User: The target is the Acb2/Tad1 hairpin domain-containing protein.

Target sequence: MDNQHRKVSGYRELNQDEIDLMNRIKAKGAELLQLQAELEQALMQQVRIKAANALENTSDHAEYERFCSAEPLRWASIGKTDIQTGLMALVRAVAQPAGV

Starting antibody Fv: VH: QVQLVQSGAEVKKPGASVKVSCKASGYTDIYSFINWVRQAPGQGLEWMGDILFEYGNIQYDKKFQGRVTMTRDTSISTAYMELSRLRSDDTAVYYCARLMPPTPNKPFDIVWGQGTTVTVSS VL: DIQMTQSPSFLSASVGDRVTITCRASQGIRKLLAWYQQKPEKAPKRLIYAASTLDSGVPSRFSGSGSGTEFTLTISSLQPEDFATYYCQQHRSFPYTFGQGTKLEIK

Co-folded model of the target and the binder:
Amino acid sequence: MDNQHRKVSGYRELNQDEIDLMNRIKAKGAELLQLQAELEQALMQQVRIKAANALENTSDHAEYERFCSAEPLRWASIGKTDIQTGLMALVRAVAQPAGV
Amino acid sequence: QVQLVQSGAEVKKPGASVKVSCKASGYTDIYSFINWVRQAPGQGLEWMGDILFEYGNIQYDKKFQGRVTMTRDTSISTAYMELSRLRSDDTAVYYCARLMPPTPNKPFDIVWGQGTTVTVSS
Amino acid sequence: DIQMTQSPSFLSASVGDRVTITCRASQGIRKLLAWYQQKPEKAPKRLIYAASTLDSGVPSRFSGSGSGTEFTLTISSLQPEDFATYYCQQHRSFPYTFGQGTKLEIK
């Protein structure tokens, strides 16, 4: 396939070193996003367990309140977005588009 | 008082997709888990997955992984369940259920939607 | 996945009877078990959560007990409105599986 005739304003063709670096960036990003997904799963389980334990005694109720106040699921979601936008910025640094 | 109202019955062909909505009437808590449960005719209840309404975190049963998508729109207090590549054995009533963890002065709360019948036939 | 097995699958009883439905988990779930009642063409209604805590508005003739892997739902004096299908559900760990159900019919 010959794609050299399909230039769009603001795009340039990448050399092999740039392609390789972009692929390395995406691979590391995928690993970190997988770890973030594992964290979300663990936190989702903890909410239900801690909520149920809170019915049994005041110490477990205090732990549930501490957990809710920390908002760990909100911070995990922020982390996902920041990882994704950081990866986009690194990809942009490799691609070096003109303009946006 | 929270009430859950689901979208109406659907008839679909095999291979299509269906998207069921679940609208809360009333206020929501930051830890409102919207569970999706289905029931085939004459069969028992089957848990499909849930979504944390406020933040959009999701868990799916492996049985539906790759075919199910659970989403929400907080601006209209609505959760959605979409099931793709439908088969005849996906014929069921689909329920949403809102589970709210306990608070100091409130017991463990659950509210069910009325159910949405999805029929998959050629 | 944690498998939930109910027994019996089918129960015939008379008004005034004491009935017991059993739910067994394939792994320990502490007390993280709920009991549901479902009437034909209606959504399930939760009766009991945390193995033994009655939901608001549930009649006191319903009781639950058990922990670990063995749980029971007891109706001390069966009423006409209690003829329904009963399900247990564990919420110890994902996926939150239901038992296969117990249909309670009038004798």

All structures and binding effects discussed here are computed predictions rather than measurements.

The first round is heavy D50Y, numbering sequentially along each chain. This CDR-H2 aspartate forms a salt bridge with target R48. What happens?

Reply: The mutation is predicted to impair binding, and the variant cannot be placed reliably on the target. Swapping a negative charge beside the arginine for a bulky ring is a likely cause. The starting design remains the template, the best so far.

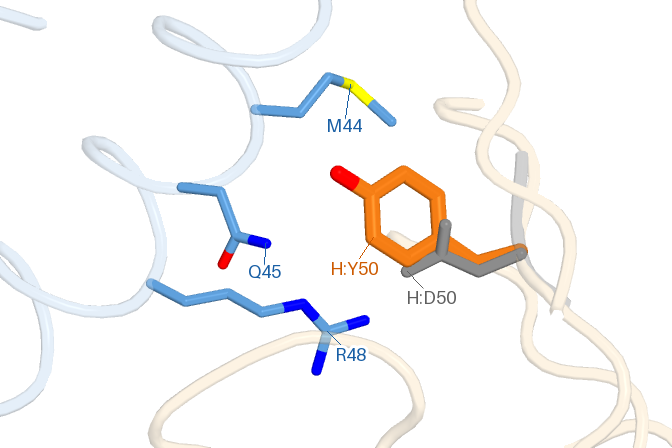
Heavy D50Y is overlaid on the template's pose, with the old side chain gray, the new one orange and target M44, Q45 and R48 blue. These views use one predicted model apiece and draw its polar contacts as dashes; the text follows the consensus of the predictions, so the two can differ.

User: What about heavy N57S+F108I? Heavy N57, in CDR-H2, hydrogen-bonds to target E40 and S77 and lies against E40, M44 and L73, while heavy F108, in CDR-H3, grazes target L55.

Reply: The pair is predicted to be harmless, with no gain, so the template stays. The pose shifts: heavy S57 touches target M44 and makes a backbone hydrogen bond to R48, and heavy I108 rests on target L55. These contacts may offset the lost ones.

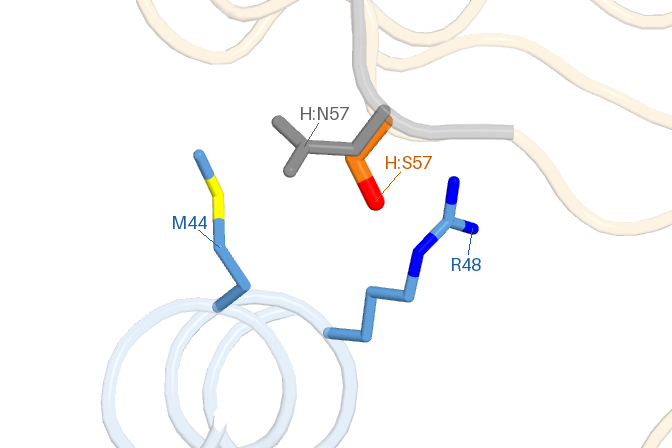
Heavy N57S appears with target M44 and R48, the old binder overlaid on the new pose.

User: And light R30D? This CDR-L1 arginine only brushes target N53.

Reply: The modelled interaction is about as strong as before, and the template is kept. The aspartate has no lasting target contact, so the position is probably too peripheral for a charge reversal to matter.

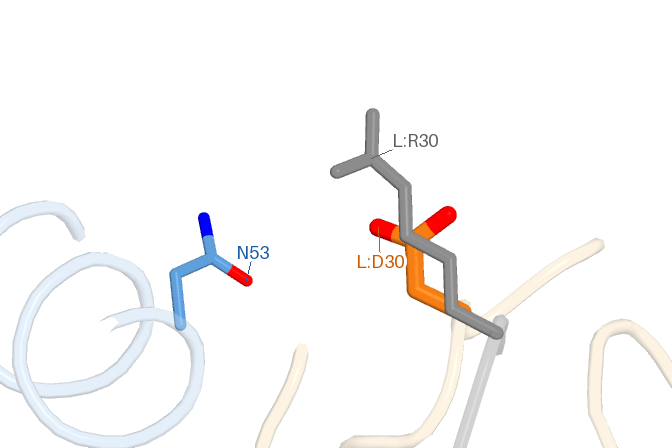
Light R30D is shown with target N53.

User: Light Y96, in CDR-L3, leans on target R48. How does light Y96R fare?

Reply: It is predicted to be harmless but is not adopted. The new arginine finds no steady partner and the pose moves. Target R48 loses its hydrogen bond with heavy N35 but gains contacts with heavy F33 and N57, which may compensate.

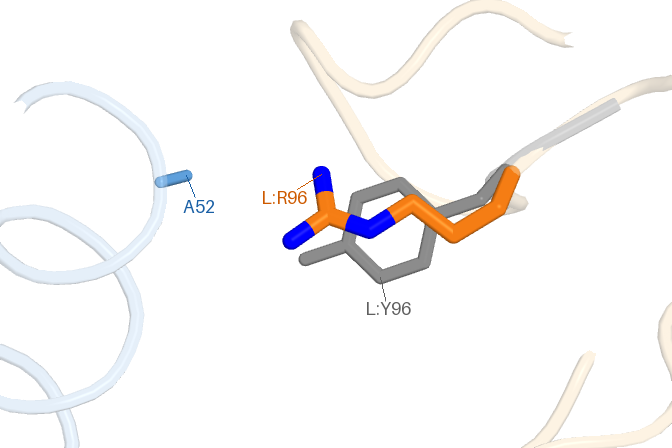
Light Y96R appears with target A52, the old binder overlaid on the new pose.

User: Next is heavy Q59I+F108L. The CDR-H2 glutamine sits against target M44, and the phenylalanine skims target L55.

Reply: Predicted binding hardly changes, so the template stands. In a shifted pose, heavy I59 meets target R48, and heavy L108 nestles among target A54, L55, H61 and Y64. Losses elsewhere, including heavy L52 against target L73, may cancel the added packing.

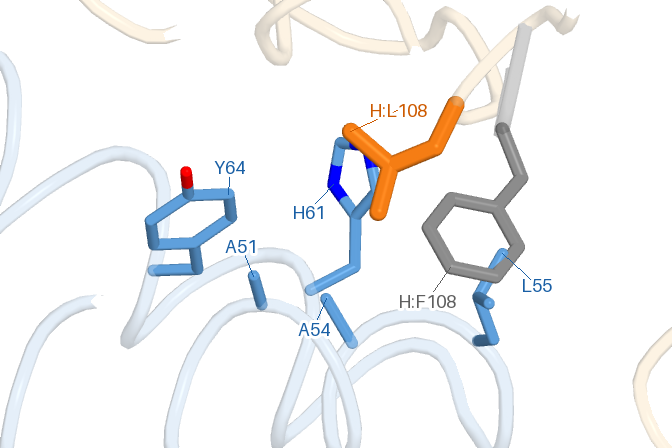
Heavy F108L appears with target A51, A54, L55, H61 and Y64, the old binder overlaid on the new pose.

User: What of heavy F33Y + light Y49M? Heavy F33, in CDR-H1, contacts target M44 and V47, and light Y49, in the framework, contacts target L55.

Reply: The modelled interaction gets weaker, no dependable pose emerges, and both mutations are dropped. A hydroxyl may suit the nonpolar patch under heavy F33 poorly, though losing the light-chain ring could also be responsible.

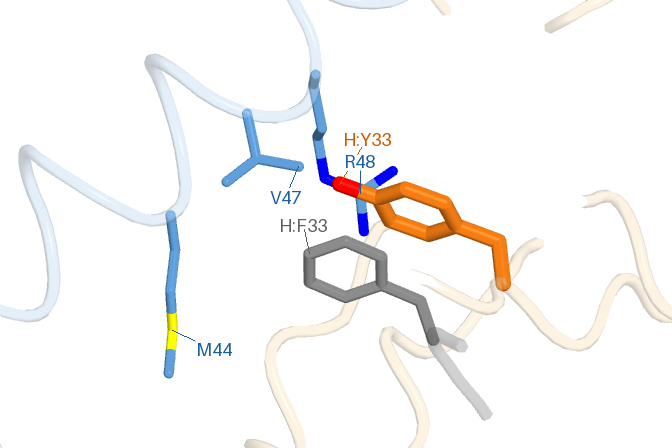
Heavy F33Y is shown with target M44, V47 and R48.

User: How about heavy L99D+P102F, in CDR-H3? The leucine just reaches target R48, and the proline rests on target A51 and L55.

Reply: This pair is predicted to improve binding and joins the template. Heavy D99 forms a salt bridge with target R48, and heavy F102 lies against target C68. Heavy F33 also gains contact with target R48. Another carboxylate beside that arginine plausibly helps, but the two mutations' effects cannot be separated.

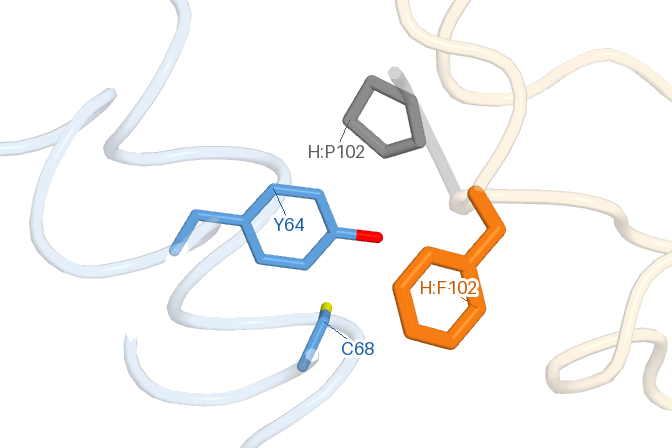
Heavy P102F appears with target Y64 and C68, the old binder overlaid on the new pose.

User: Then comes heavy D29S+I58T. The CDR-H1 aspartate has no stable target contact, and the CDR-H2 isoleucine grazes target M44.

Reply: Together they are predicted to be harmful, and neither is kept. Neither new residue holds onto the target, while heavy F102 gains a backbone hydrogen bond to target Y64. The contacts do not explain the decline.

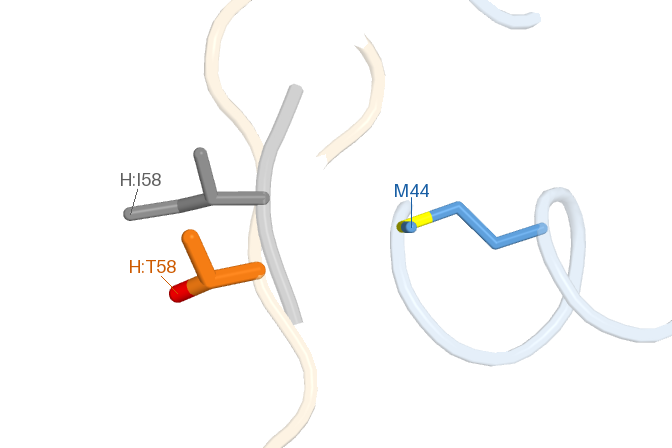
Heavy I58T is shown with target M44.

User: And heavy F33Q+F108T? Heavy F33 now covers target M44, V47 and R48, and heavy F108 sits on target A51 and L55.

Reply: The modelled interaction gets much weaker, so the template is unchanged. The variant has no trustworthy pose. Trading both rings for polar side chains probably removes hydrophobic packing along the target helix, though each one's share is unknown.

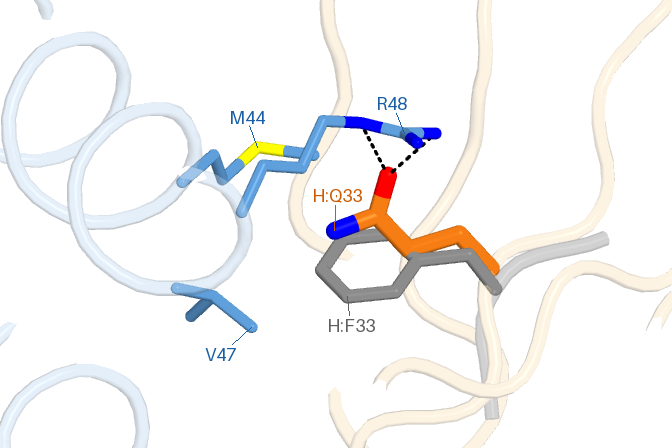
Heavy F33Q is shown with target M44, V47 and R48.

User: What does heavy I58T+D99Q do? The isoleucine brushes target M44, and the aspartate pairs with target R48.

Reply: It is predicted to impair binding severely, leaves the pose uncertain and is discarded. Neutral glutamine cannot keep the salt bridge, which is a plausible cause. However, heavy I58T also appears in an earlier unfavorable pair and may contribute.

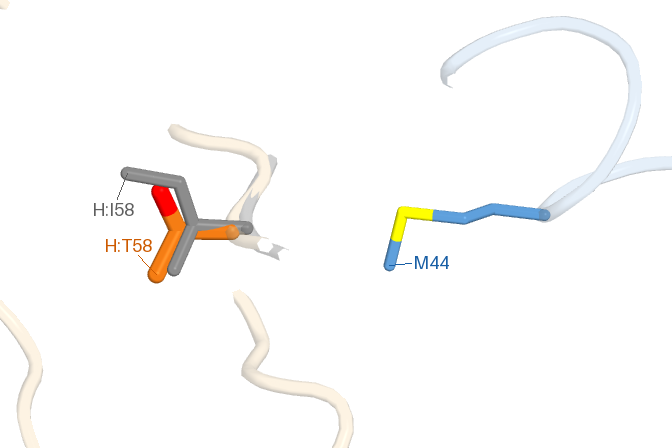
Heavy I58T is overlaid on the template's pose beside target M44.

User: Consider heavy N57K+F108I. The asparagine hydrogen-bonds to target E40 and S77 and touches M44, and the phenylalanine contacts target A51 and L55.

Reply: This round is predicted to be very harmful, and the template stays. No reliable pose is found. Lysine may be too long for the asparagine's site. Heavy F108I is tolerated alongside N57S on the starting design, but could cost more here, where the ring is better packed.

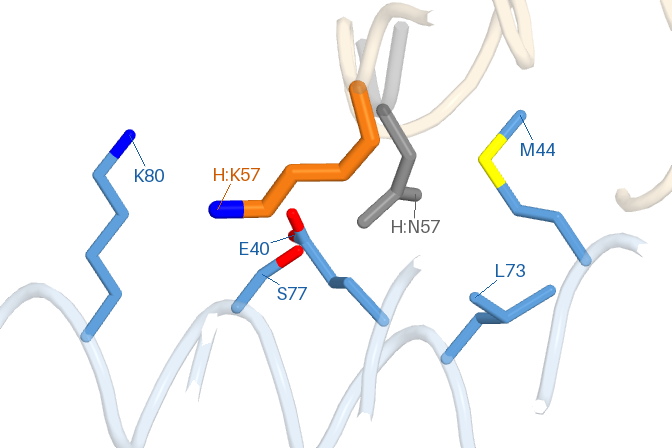
Heavy N57K is overlaid on the template's pose with target E40, M44, L73, S77 and K80.

User: And heavy F33Y + light Y96W? The phenylalanine lies across target M44, V47 and R48, and the light-chain tyrosine also rests against target R48.

Reply: The pair is predicted to impair binding greatly and is set aside. Its placement is too uncertain to assign contacts. Both side chains grow and may crowd target R48. Heavy F33Y again appears in an unfavorable pair, but no round isolates it.

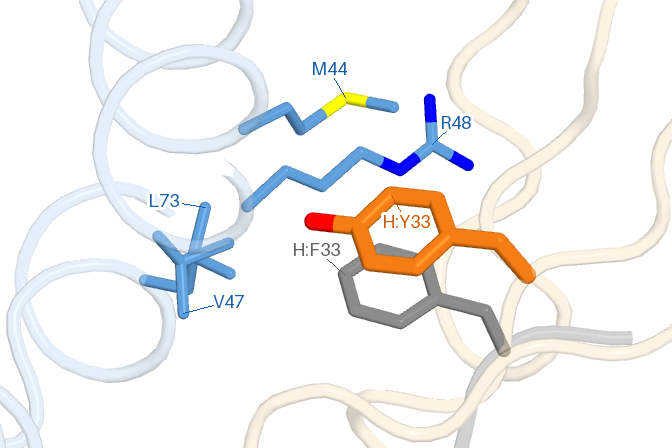
Heavy F33Y is shown with target M44, V47, R48 and L73.

User: What about heavy N57D + light A50V? The asparagine hydrogen-bonds to target E40 and S77 and meets M44, and the CDR-L2 alanine skims target L55.

Reply: The modelled interaction becomes far weaker, with no settled pose, so neither is carried forward. Aspartate could be repelled by target E40, or the bulkier valine could crowd the interface.

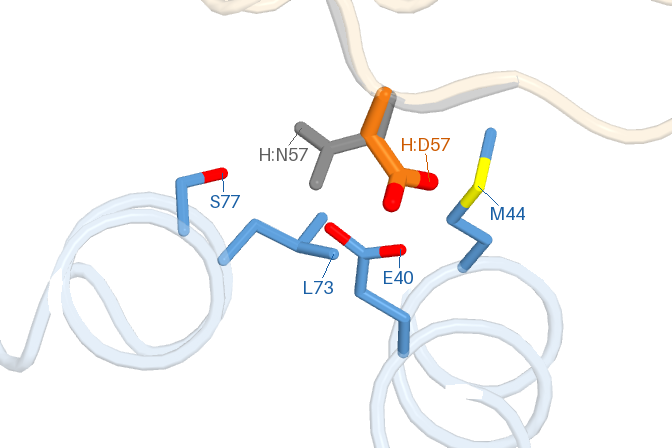
Heavy N57D is overlaid on the template's pose with target E40, M44, L73 and S77.

User: How does heavy F53Y + light R92F fare? The CDR-H2 phenylalanine has no lasting target contact, and the CDR-L3 arginine grazes target Q45 and I49.

Reply: The combination is predicted to be helpful, and both enter the template. Light F92 settles against target Q45 and I49, with a backbone hydrogen bond to Q45, while heavy Y53 finds no stable partner. The new packing may outweigh losses elsewhere, including the salt bridge from heavy D50 to target R48, though neither mutation can be credited alone.

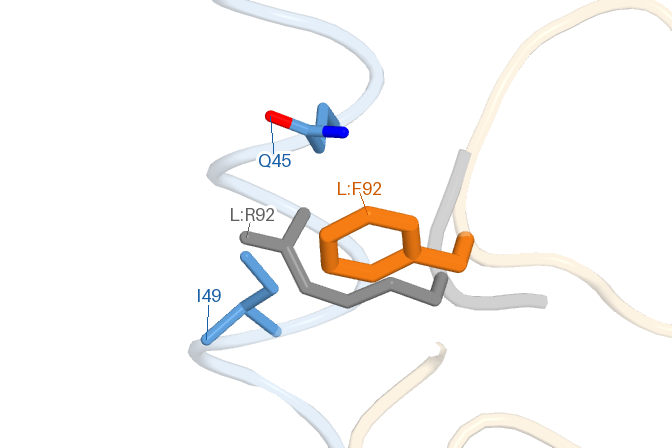
Light R92F is shown with target Q45 and I49.

User: And light F94Y? This CDR-L3 phenylalanine now brushes target Q41.

Reply: The modelled interaction gets stronger, and the mutation is kept. Light Y94 lies against target Q41, M44 and Q45, with a backbone hydrogen bond to Q45 and a hydrogen bond to R48. The heavy D50 salt bridge returns, although light F92 loses its backbone hydrogen bond. The added hydroxyl probably helps hold target R48 among its partners.

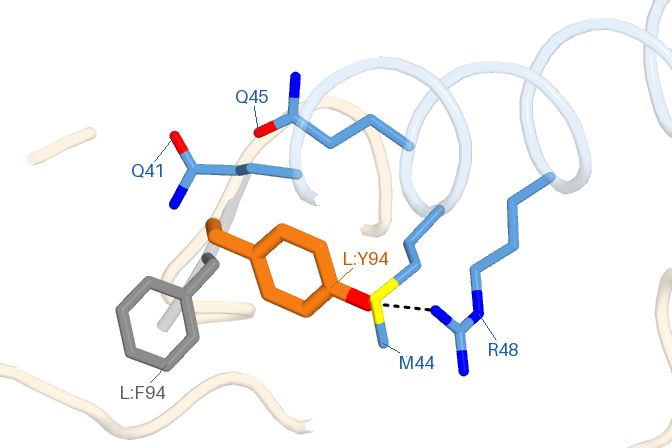
Light F94Y is shown with target Q41, M44, Q45 and R48.

User: Which design is best overall, and what does this target want from a binder?

Reply: The best carries heavy F53Y+L99D+P102F and light R92F+F94Y. It is predicted to bind far better than the start, with a confidently modelled interface.

Final Fv: VH: QVQLVQSGAEVKKPGASVKVSCKASGYTDIYSFINWVRQAPGQGLEWMGDILYEYGNIQYDKKFQGRVTMTRDTSISTAYMELSRLRSDDTAVYYCARDMPFTPNKPFDIVWGQGTTVTVSS VL: DIQMTQSPSFLSASVGDRVTITCRASQGIRKLLAWYQQKPEKAPKRLIYAASTLDSGVPSRFSGSGSGTEFTLTISSLQPEDFATYYCQQHFSYPYTFGQGTKLEIK

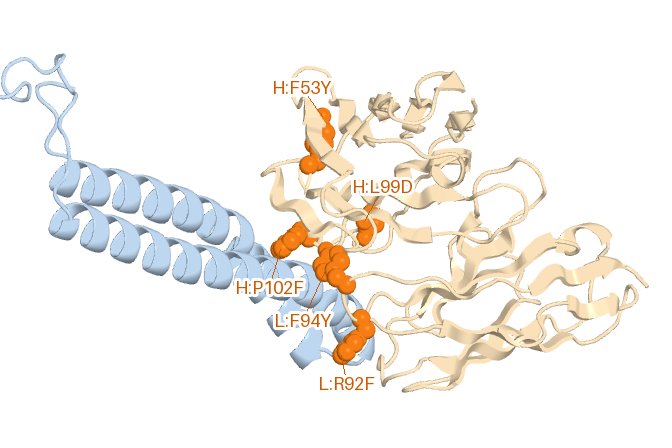
The final complex shows the target in pale blue and the binder in pale orange, with side chains that differ from the start as orange spheres.

The predictions favor surrounding target R48 with carboxylates at heavy 50 and 99 and a hydrogen-bonding tyrosine at light 94, the only gain traced to a single mutation. They also favor nonpolar rings along the helices: heavy F33 on target M44 and V47, heavy F108 on target A51, A52 and L55, heavy F102 on target C68, and light F92 on target I49. Heavy 57 appears to suit a small, neutral polar residue, with asparagine reaching target E40 and S77.

The predictions argue against tyrosine at heavy 50. Less certainly, because these mutations come in pairs, they disfavor removing the charge at heavy 99, adding one at heavy 57, polar replacements at heavy 33, 58 or 108, and tryptophan at light 96.